Scientist: This site on the bacterial ribonuclease VapC mixes oily helical surface with both positive and negative charges. How does a nanobody cover the first while accommodating the second?

The target is MVALPDLVLDTHACIFALVAPHRLGRRARAAMRRVEQGRETAWIPAVVLAEVALLRELRRIDIGHADVRDALEEIPSLRFLPLDLPQLDEFVAAGAIREAFDRLIIAAARSVGAKLVTRDARIQESGLVQTVWD

The starting nanobody is QVQLQESGGGSVQAGGSLRLSCVASGSTSGIHVMDWYRQAPGKQRELVAGIIIDFDITYGDFVKGRFTISRDNAKNTVYLQMDSLKPEDTAVYYCAALKGVRLLGPTIYWGHGTQVTVSS

Predicted starting complex, target first:
């Protein structure tokens, strides 16, 4: 079986996929449909769950940590990516990115050899990781 | 289970303004997204503007700064302020609400639509 590349979701991609699929870029939505069909795996890094919890606390969104956990339990091809030492090694290597959450998300994608689903133009232009959106 | 009622449509001359409102009622718990769409005769329905609570706002490319979406969360009401209207904005405008948390699959509820007519 030829394996498709795994995906890592940033926080916006995670929220959009769950509550606002129309906000996903064309290629991002197609990739997430393959995930829904079980044809591709998407990873949600620990830092993304932390950011969802923070956004909920700030009342910027009305879904939270529990909603993302429910999705992870329901959809086998949507998987949690715990923070580990290989990610921290990639974090050290990604010093050009100053925002800690962005840097951790990039590090997550690099540690598992995945494409990052993101609309962030700075990340897309960085060349640090292959990205998917439009 | 979710009822959406649009109001504020009508006829104006080019360059004019209209303000649309949409009120959600019924089982409104779990509505995370409220959108405006439009459909002109013989064309496909297209997104005009959408809002996710206080997280994200999106506009269709054709809007070009002329429209503003806003939301009153306490009243489950979304507004569309339409300025600098053009004849090509003539369409039925629909409110949509997306309810639930499901990978690619929130439930979509539609309003009845309100006619906007812009004459030259």
């Amino acid at each position: 079986m030829v394996a498709l590349p795994d995906l890592v979701l940033d926080t916006h991609a995670c929220i959009f996929a769950l509550v606002a699929p129309h906000r996903l870029g064309r290629r991002a939505r197609a990739a997430m449909r393959r995930v829904e069909q079980g044809r591709e795996t998407a990873w949600i890094p620990a830092v993304v769950l932390a950011e969802v919890a923070l956004l909920r606390e700030l009342r910027r969104i009305d879904i939270g940590h529990a909603d993302v956990r429910d999705a992870l339990e329901e959809i086998p091809s949507l998987r949690f990516l715990p923070l580990d030492l290989p990610q921290l090694d990639e974090f050290v290597a990604a010093g050009a990115i100053r925002e800690a959450f962005d840097r951790l998300i990039i590090a997550a994608a690099r540690s598992v050899g995945a494409k990052l689903v993101t609309r962030d133009a700075r990340i897309q232009e960085s060349g640090l990781v292959q990205t998917v959106w439009d | 289970q979710v009822q959406l009622q649009e109001s504020g449509g009508g006829s104006v001359q080019a360059g004019g303004s209209l303000r649309l409102s949409c009120v959600a009622s019924g089982s409104t718990s779990g509505i995370h997204v409220m959108d405006w769409y439009r459909q002109a005769p013989g064309k496909q329905r297209e997104l005009v503007a959408g809002i996710i609570i206080d997280f994200d706002i999106t506009y269709g490319d054709f809007v070009k700064g002329r429209f503003t979406i806003s939301r009153d969360n306490a009243k489950n009401t979304v507004y569309l302020q339409m300025d600098s209207l053009k004849p090509e904005d003539t369409a039925v405008y629909y409110c949509a609400a997306l309810k639930g948390v499901r990978l690619l699959g929130p439930t979509i509820y539609w309003g009845h639509g309100t006619q906007v007519t812009v004459s030259s």

Colleague: It begins with CDR2 beside the target's Phe16, Arg23 and Arg60 loop, and CDR3 across the stretch from Ala17 to His22. Numbering is sequential along each chain, not an antibody scheme. All structures and effects on binding here are computational judgments from modelled interfaces, not measurements.

Scientist: What happens with aspartate in place of the binder's Thr58, in CDR2?

Colleague: Predicted binding is unchanged. Threonine hydrogen-bonds to the target's Arg23. Aspartate still touches that arginine, but loses the bond and forms no salt bridge despite its opposite charge.

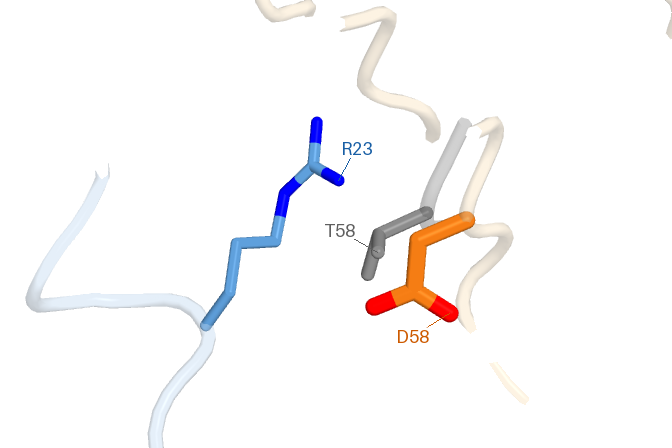
Aspartate in place of Thr58 near Arg23, with the old side chain gray, the new one orange and target residues blue. Throughout, dashed lines are the polar contacts of just the one model drawn; some don't hold up in repeat predictions, and the text doesn't count them.

Scientist: And phenylalanine in place of Thr58?

Colleague: It ranks about the same. The ring rests against the target's Arg23 without a hydrogen bond, suggesting that the bond contributes little. Threonine stays.

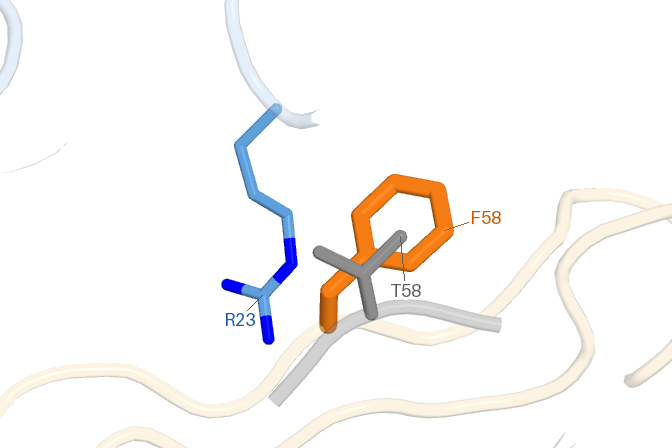
Phenylalanine in place of Thr58, beside the target's Arg23.

Scientist: Take tyrosine in place of Ile31 in CDR1, histidine in place of Ile53 in CDR2, and glutamate in place of Leu104 in CDR3.

Colleague: That mutant is predicted to bind far worse. Leu104 lies against the target's Met32, Arg33 and Glu36, with a backbone hydrogen bond to Ala17. Glutamate gives these up and brings like charge near Glu36. His53 gains a hydrogen bond to the target's Asp62, which position 31 only grazes either way. I suspect the glutamate, though it isn't isolated.

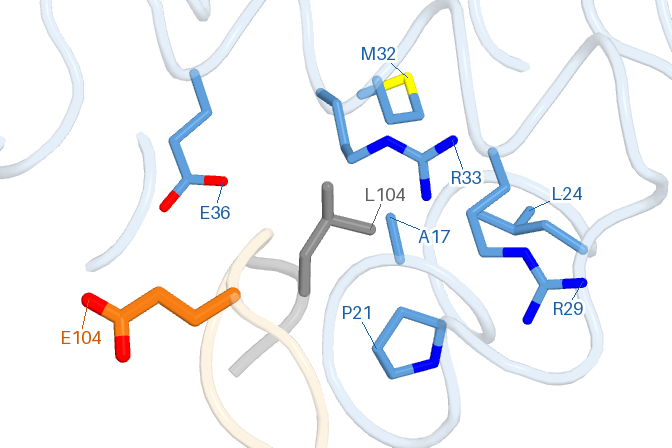
Glutamate in place of Leu104, with target residues including Ala17, Met32, Arg33 and Glu36.

Scientist: What about asparagine in place of Asp54, alanine in place of Val101 and glutamate in place of Ile108?

Colleague: Predicted binding is improved, and this becomes the baseline. In CDR2, Asn54 keeps the hydrogen bonds to the target's Arg60 and adds one to the Arg59 backbone. In CDR3, Ala101 leaves the target's Leu18 and Val19 but still touches Asp67, while Glu108 has no lasting contact. The extra bond may help, but the mutations share the credit.

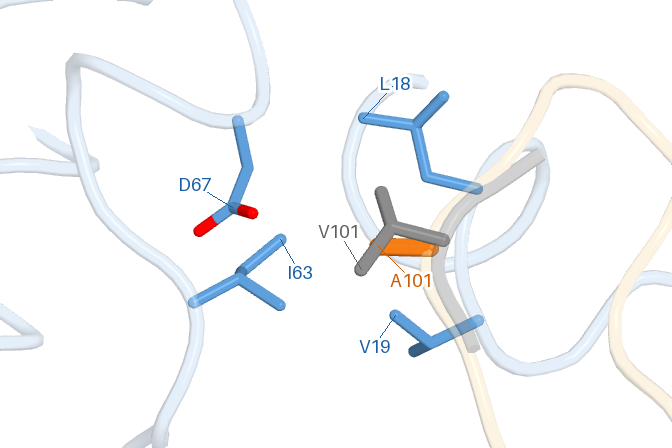
Alanine in place of Val101, near the target's Leu18, Val19 and Asp67.

Scientist: Within CDR3, how about arginine in place of Leu103, glutamate in place of Leu104 and valine in place of Pro106?

Colleague: It ranks far worse. Arg103 trades the target's Glu36 and Ile75 for a salt bridge with Asp70. Glu104 loses the leucine's contacts, including the Ala17 backbone bond, and Val106 retains only Val19 of the proline's partners. New charge pairs apparently cannot replace the loop's nonpolar fit.

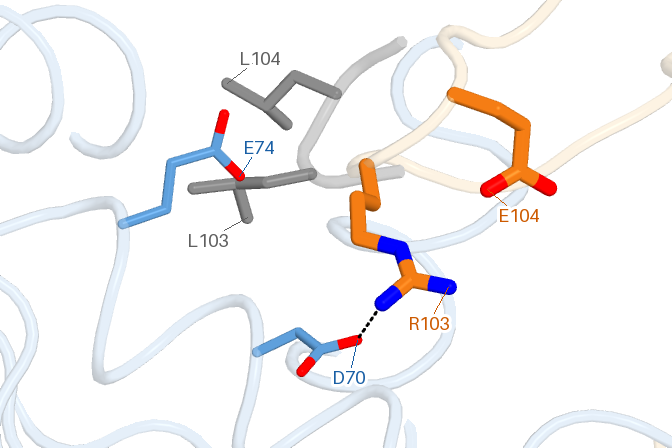
Arginine in place of Leu103 and glutamate in place of Leu104, with the target's Asp70 and Glu74 and the old binder overlaid on the new pose.

Scientist: And aspartate in place of Ile53, alone?

Colleague: That is predicted to improve binding, so it joins the baseline. Isoleucine leans on the target's Arg60, Ile61 and Asp62. Aspartate keeps the latter two and hydrogen-bonds to the Asp62 backbone, while the binder's Ile52 gains contact with Ala20. The backbone bond plausibly outweighs having two negative charges close together.

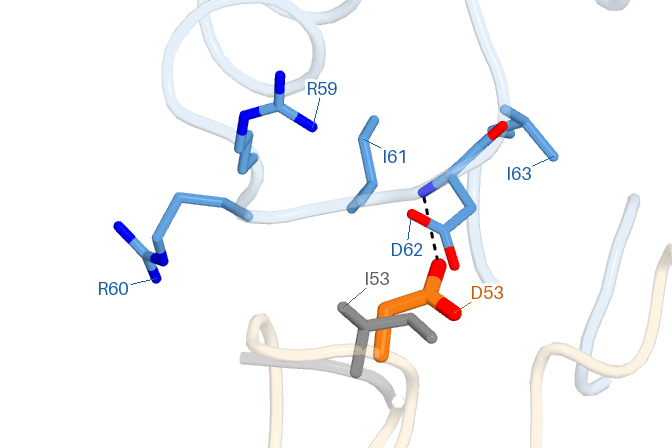
Aspartate in place of Ile53, beside the target's Arg60, Ile61 and Asp62.

Scientist: Consider phenylalanine in place of Gly100, isoleucine in place of Ala101 and glycine in place of Leu103.

Colleague: The combination is computed to be strongly unfavorable. Phe100 reaches the target's Leu18 and Pro21, but positions 101 and 103 lose steady contact. The backbone bonds from the binder's Arg102 and Leu104 to Leu18 and Ala17 also vanish, suggesting that CDR3 is unseated.

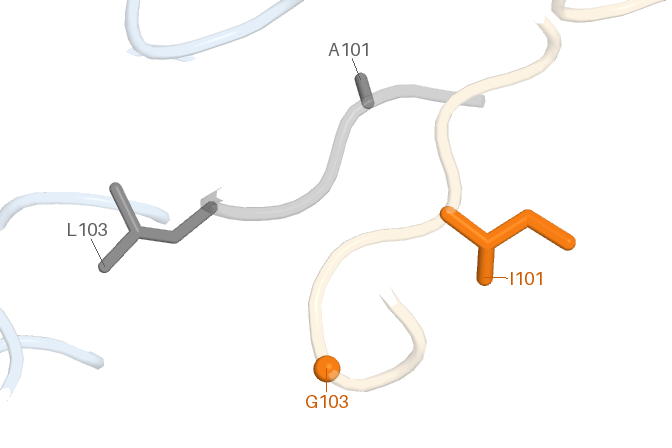
Glycine in place of Leu103 and isoleucine in place of Ala101, with the old binder overlaid on the new pose and no target residue near enough to draw.

Scientist: What does serine in place of Thr58 do?

Colleague: Predicted binding is essentially unchanged. Serine keeps a hydroxyl, yet loses the hydrogen bond and only brushes the target's Arg23. Acidic, aromatic and small polar side chains all seem tolerated here.

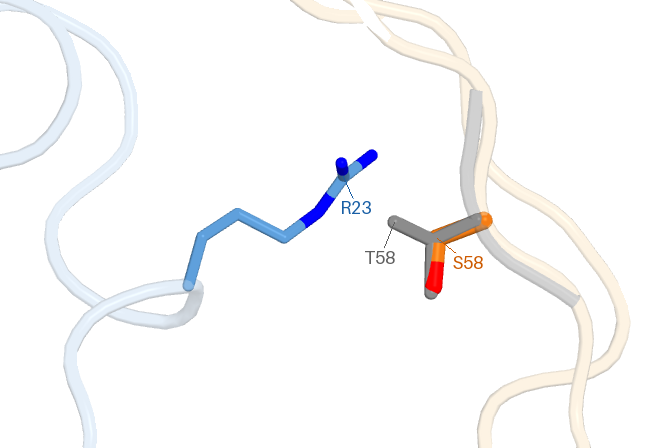
Serine in place of Thr58, near the target's Arg23.

Scientist: And leucine in place of Phe55, in CDR2?

Colleague: It ranks about level, so phenylalanine stays. The ring nestles among the target's His12, Ile15, Leu55 and Ile61. Leucine keeps all but the target's Leu55 and preserves the backbone pairing with Arg60. This pocket seems to accept a sizeable hydrophobic group, aromatic or not.

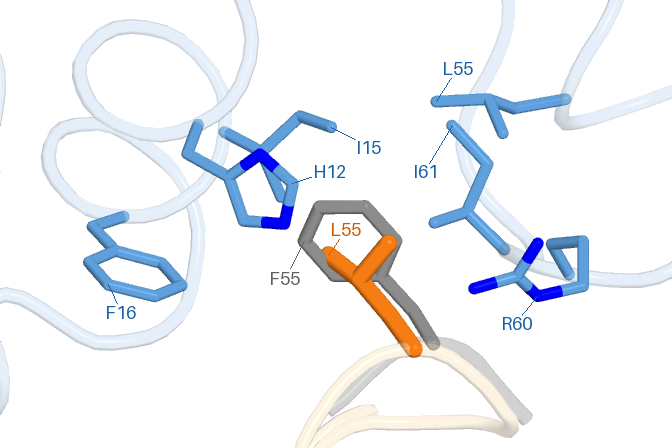
Leucine in place of Phe55, among target residues including His12, Ile15 and Ile61.

Scientist: Suppose we have arginine in place of Ile51, isoleucine in place of Leu98 and proline in place of Leu104.

Colleague: Predicted binding is greatly reduced. Position 51 in CDR2 still only skims the target's Arg23, and position 98 in CDR3 still meets His22. Pro104, however, touches only Glu36. Proline has no backbone NH to donate and restricts the loop, which could explain the lost Ala17 bond, though the other mutations may contribute.

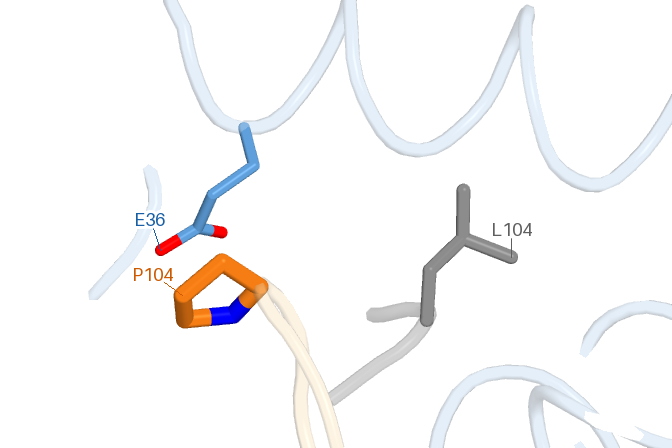
Proline in place of Leu104, near the target's Glu36, with the old binder overlaid on the new pose.

Scientist: How about isoleucine in place of Gly50, threonine in place of Asp53 and valine in place of Ala101?

Colleague: This is predicted to impair binding. Ile50 in CDR2 meets the target's His22 and Arg23, but the binder's Asp35 loses its salt bridge to Arg23, perhaps through crowding. Thr53 bonds to the backbone of the target's Arg60 instead of Asp62, and Val101 swaps Asp67 for Leu18 and Val19. No single cause is isolated.

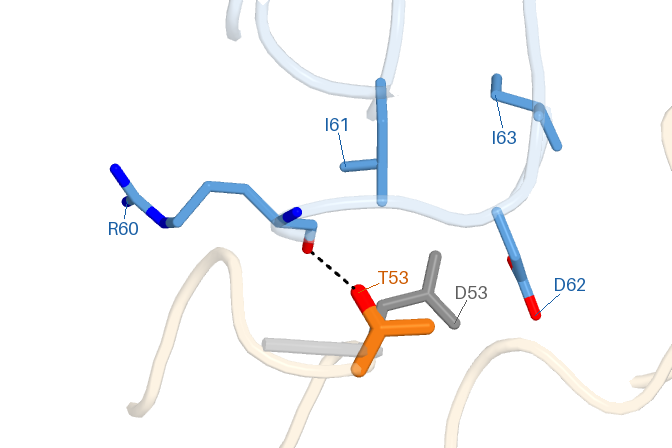
Threonine in place of Asp53, beside the target's Arg60, Ile61 and Asp62.

Scientist: And tryptophan in place of Val33, tyrosine in place of Asn54 and arginine in place of Ala101?

Colleague: The mutant ranks far worse, and its placement is too uncertain to read contacts from. The original residues, one in each CDR, touch the target's Ala20, Arg60 and Asp67 respectively. Every replacement is bulkier, so crowding is possible, but that is a guess.

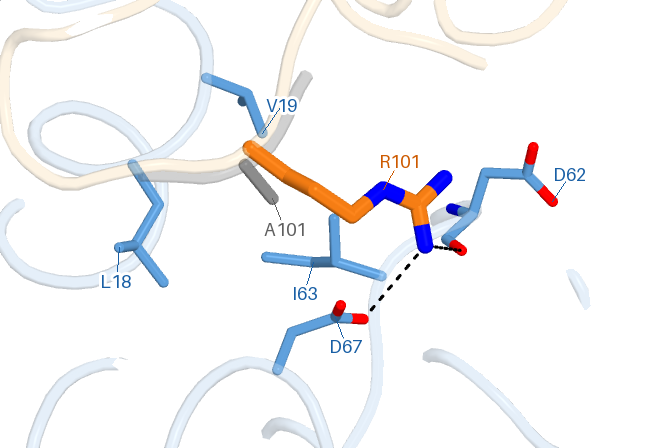
Arginine in place of Ala101, with target residues including Leu18, Val19 and Asp67.

Scientist: What about just phenylalanine in place of Pro106?

Colleague: It is predicted to bind far worse. Proline sits against the target's Leu18, Val19 and Pro21, whereas phenylalanine keeps only Pro21. The CDR3 backbone bonds to Ala17 and Leu18 both disappear, so the large ring probably pushes the loop out of position.

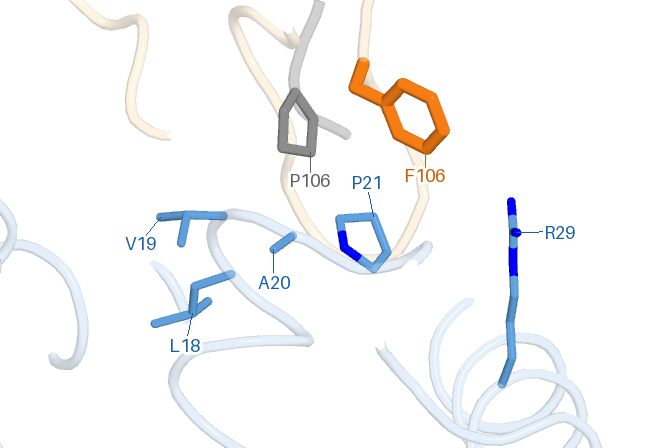
Phenylalanine in place of Pro106, near the target's Leu18, Val19 and Pro21.

Scientist: And tyrosine in place of Ile52, in CDR2?

Colleague: That is computed to be unfavorable. Isoleucine touches the target's Phe16, Ala20 and Arg23. Tyrosine turns to Ile15, Val19 and Ile61 and hydrogen-bonds to Asp62, while the binder's Asp53 loses its own bond there. The ring appears to gain contacts at its neighbor's expense.

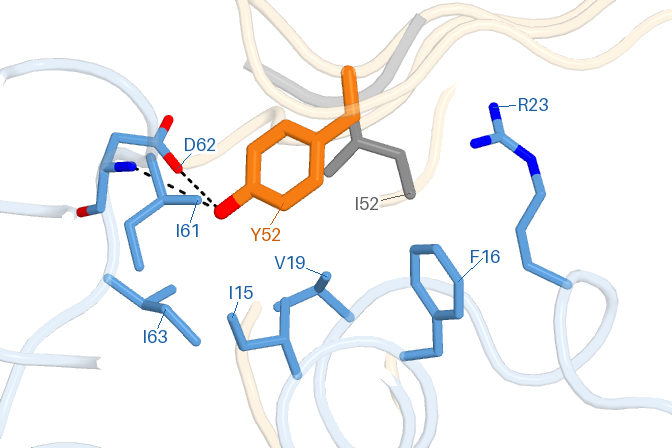
Tyrosine in place of Ile52, with target residues including Phe16, Ile61 and Asp62.

Scientist: Take leucine in place of Ile52, arginine in place of Asn54 and valine in place of Pro106.

Colleague: Predicted binding is about the same, so the baseline stands. Leu52 keeps the target's Phe16 while shifting toward Ile15 and Val19. Arg54 preserves the bonds to Arg59 and Arg60, several of which use its backbone. Val106 retains Val19 and Pro21. Compact aliphatic residues seem acceptable at 52 and 106, although effects could be cancelling.

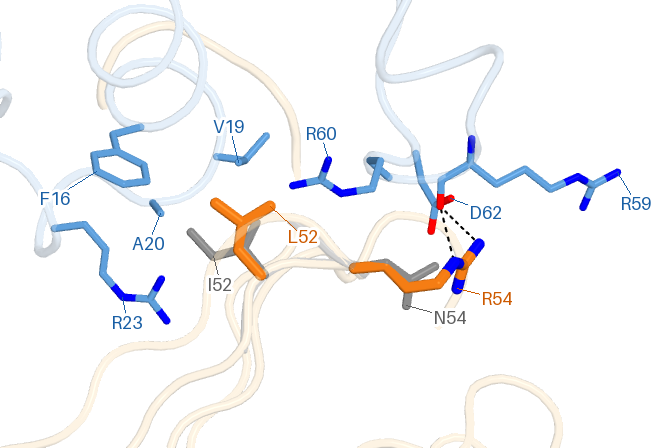
Leucine in place of Ile52 and arginine in place of Asn54, with target residues including Phe16, Arg59 and Arg60.

Scientist: What of isoleucine in place of Leu98, by itself?

Colleague: It ranks worse. Both isomers touch the target's His22, so the direct contact doesn't explain it. The binder's Pro106 loses touch with Leu18, hinting that branching nearer the backbone nudges CDR3.

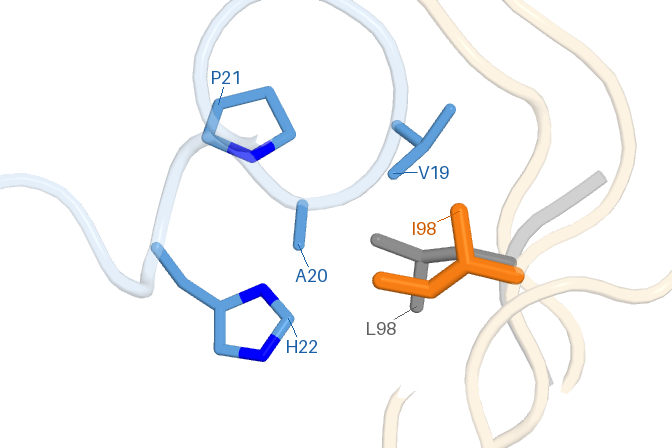
Isoleucine in place of Leu98, near the target's Pro21 and His22.

Scientist: Which design comes out best?

Colleague: The baseline carrying Asp53, Asn54, Ala101 and Glu108. It is predicted to bind far better than the start, with a confidently modelled interface.

Its sequence is QVQLQESGGGSVQAGGSLRLSCVASGSTSGIHVMDWYRQAPGKQRELVAGIIDNFDITYGDFVKGRFTISRDNAKNTVYLQMDSLKPEDTAVYYCAALKGARLLGPTEYWGHGTQVTVSS

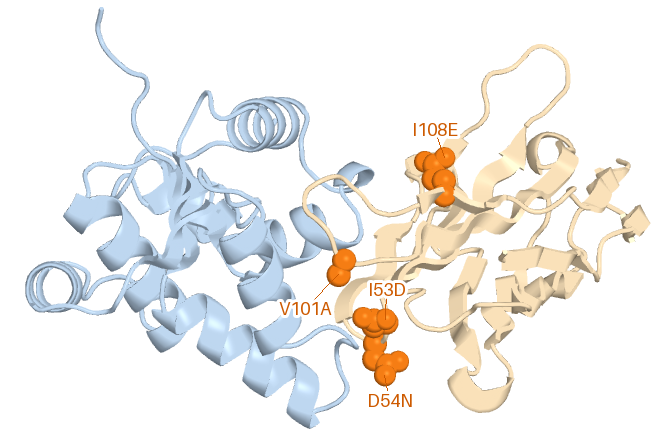
The final complex, with the target pale blue, the binder pale orange and side chains that differ from the start as orange spheres.

Scientist: So what does this target want from a binder?

Colleague: The predictions favor two loops anchored by backbone hydrogen bonds and nonpolar side chains. In CDR2, that means an aliphatic residue at 52, aspartate at 53, backbone pairing with the target's Arg60 at 54 and 55, and phenylalanine or leucine at 55. The binder's Asp35 and Asp56 pair with the target's Arg23, while position 58 is permissive.

In CDR3, they favor leucines at 98, 103 and 104, alanine at 101 and a compact residue such as proline at 106, with Arg102 reaching the target's Glu74. They argue against aromatic rings at 52 or 106 and, less certainly because the mutations came in groups, against charge at 103 or 104, glycine at 103 and proline at 104. Above all, they favor preserving the backbone bonds to the target's Ala17 and Leu18.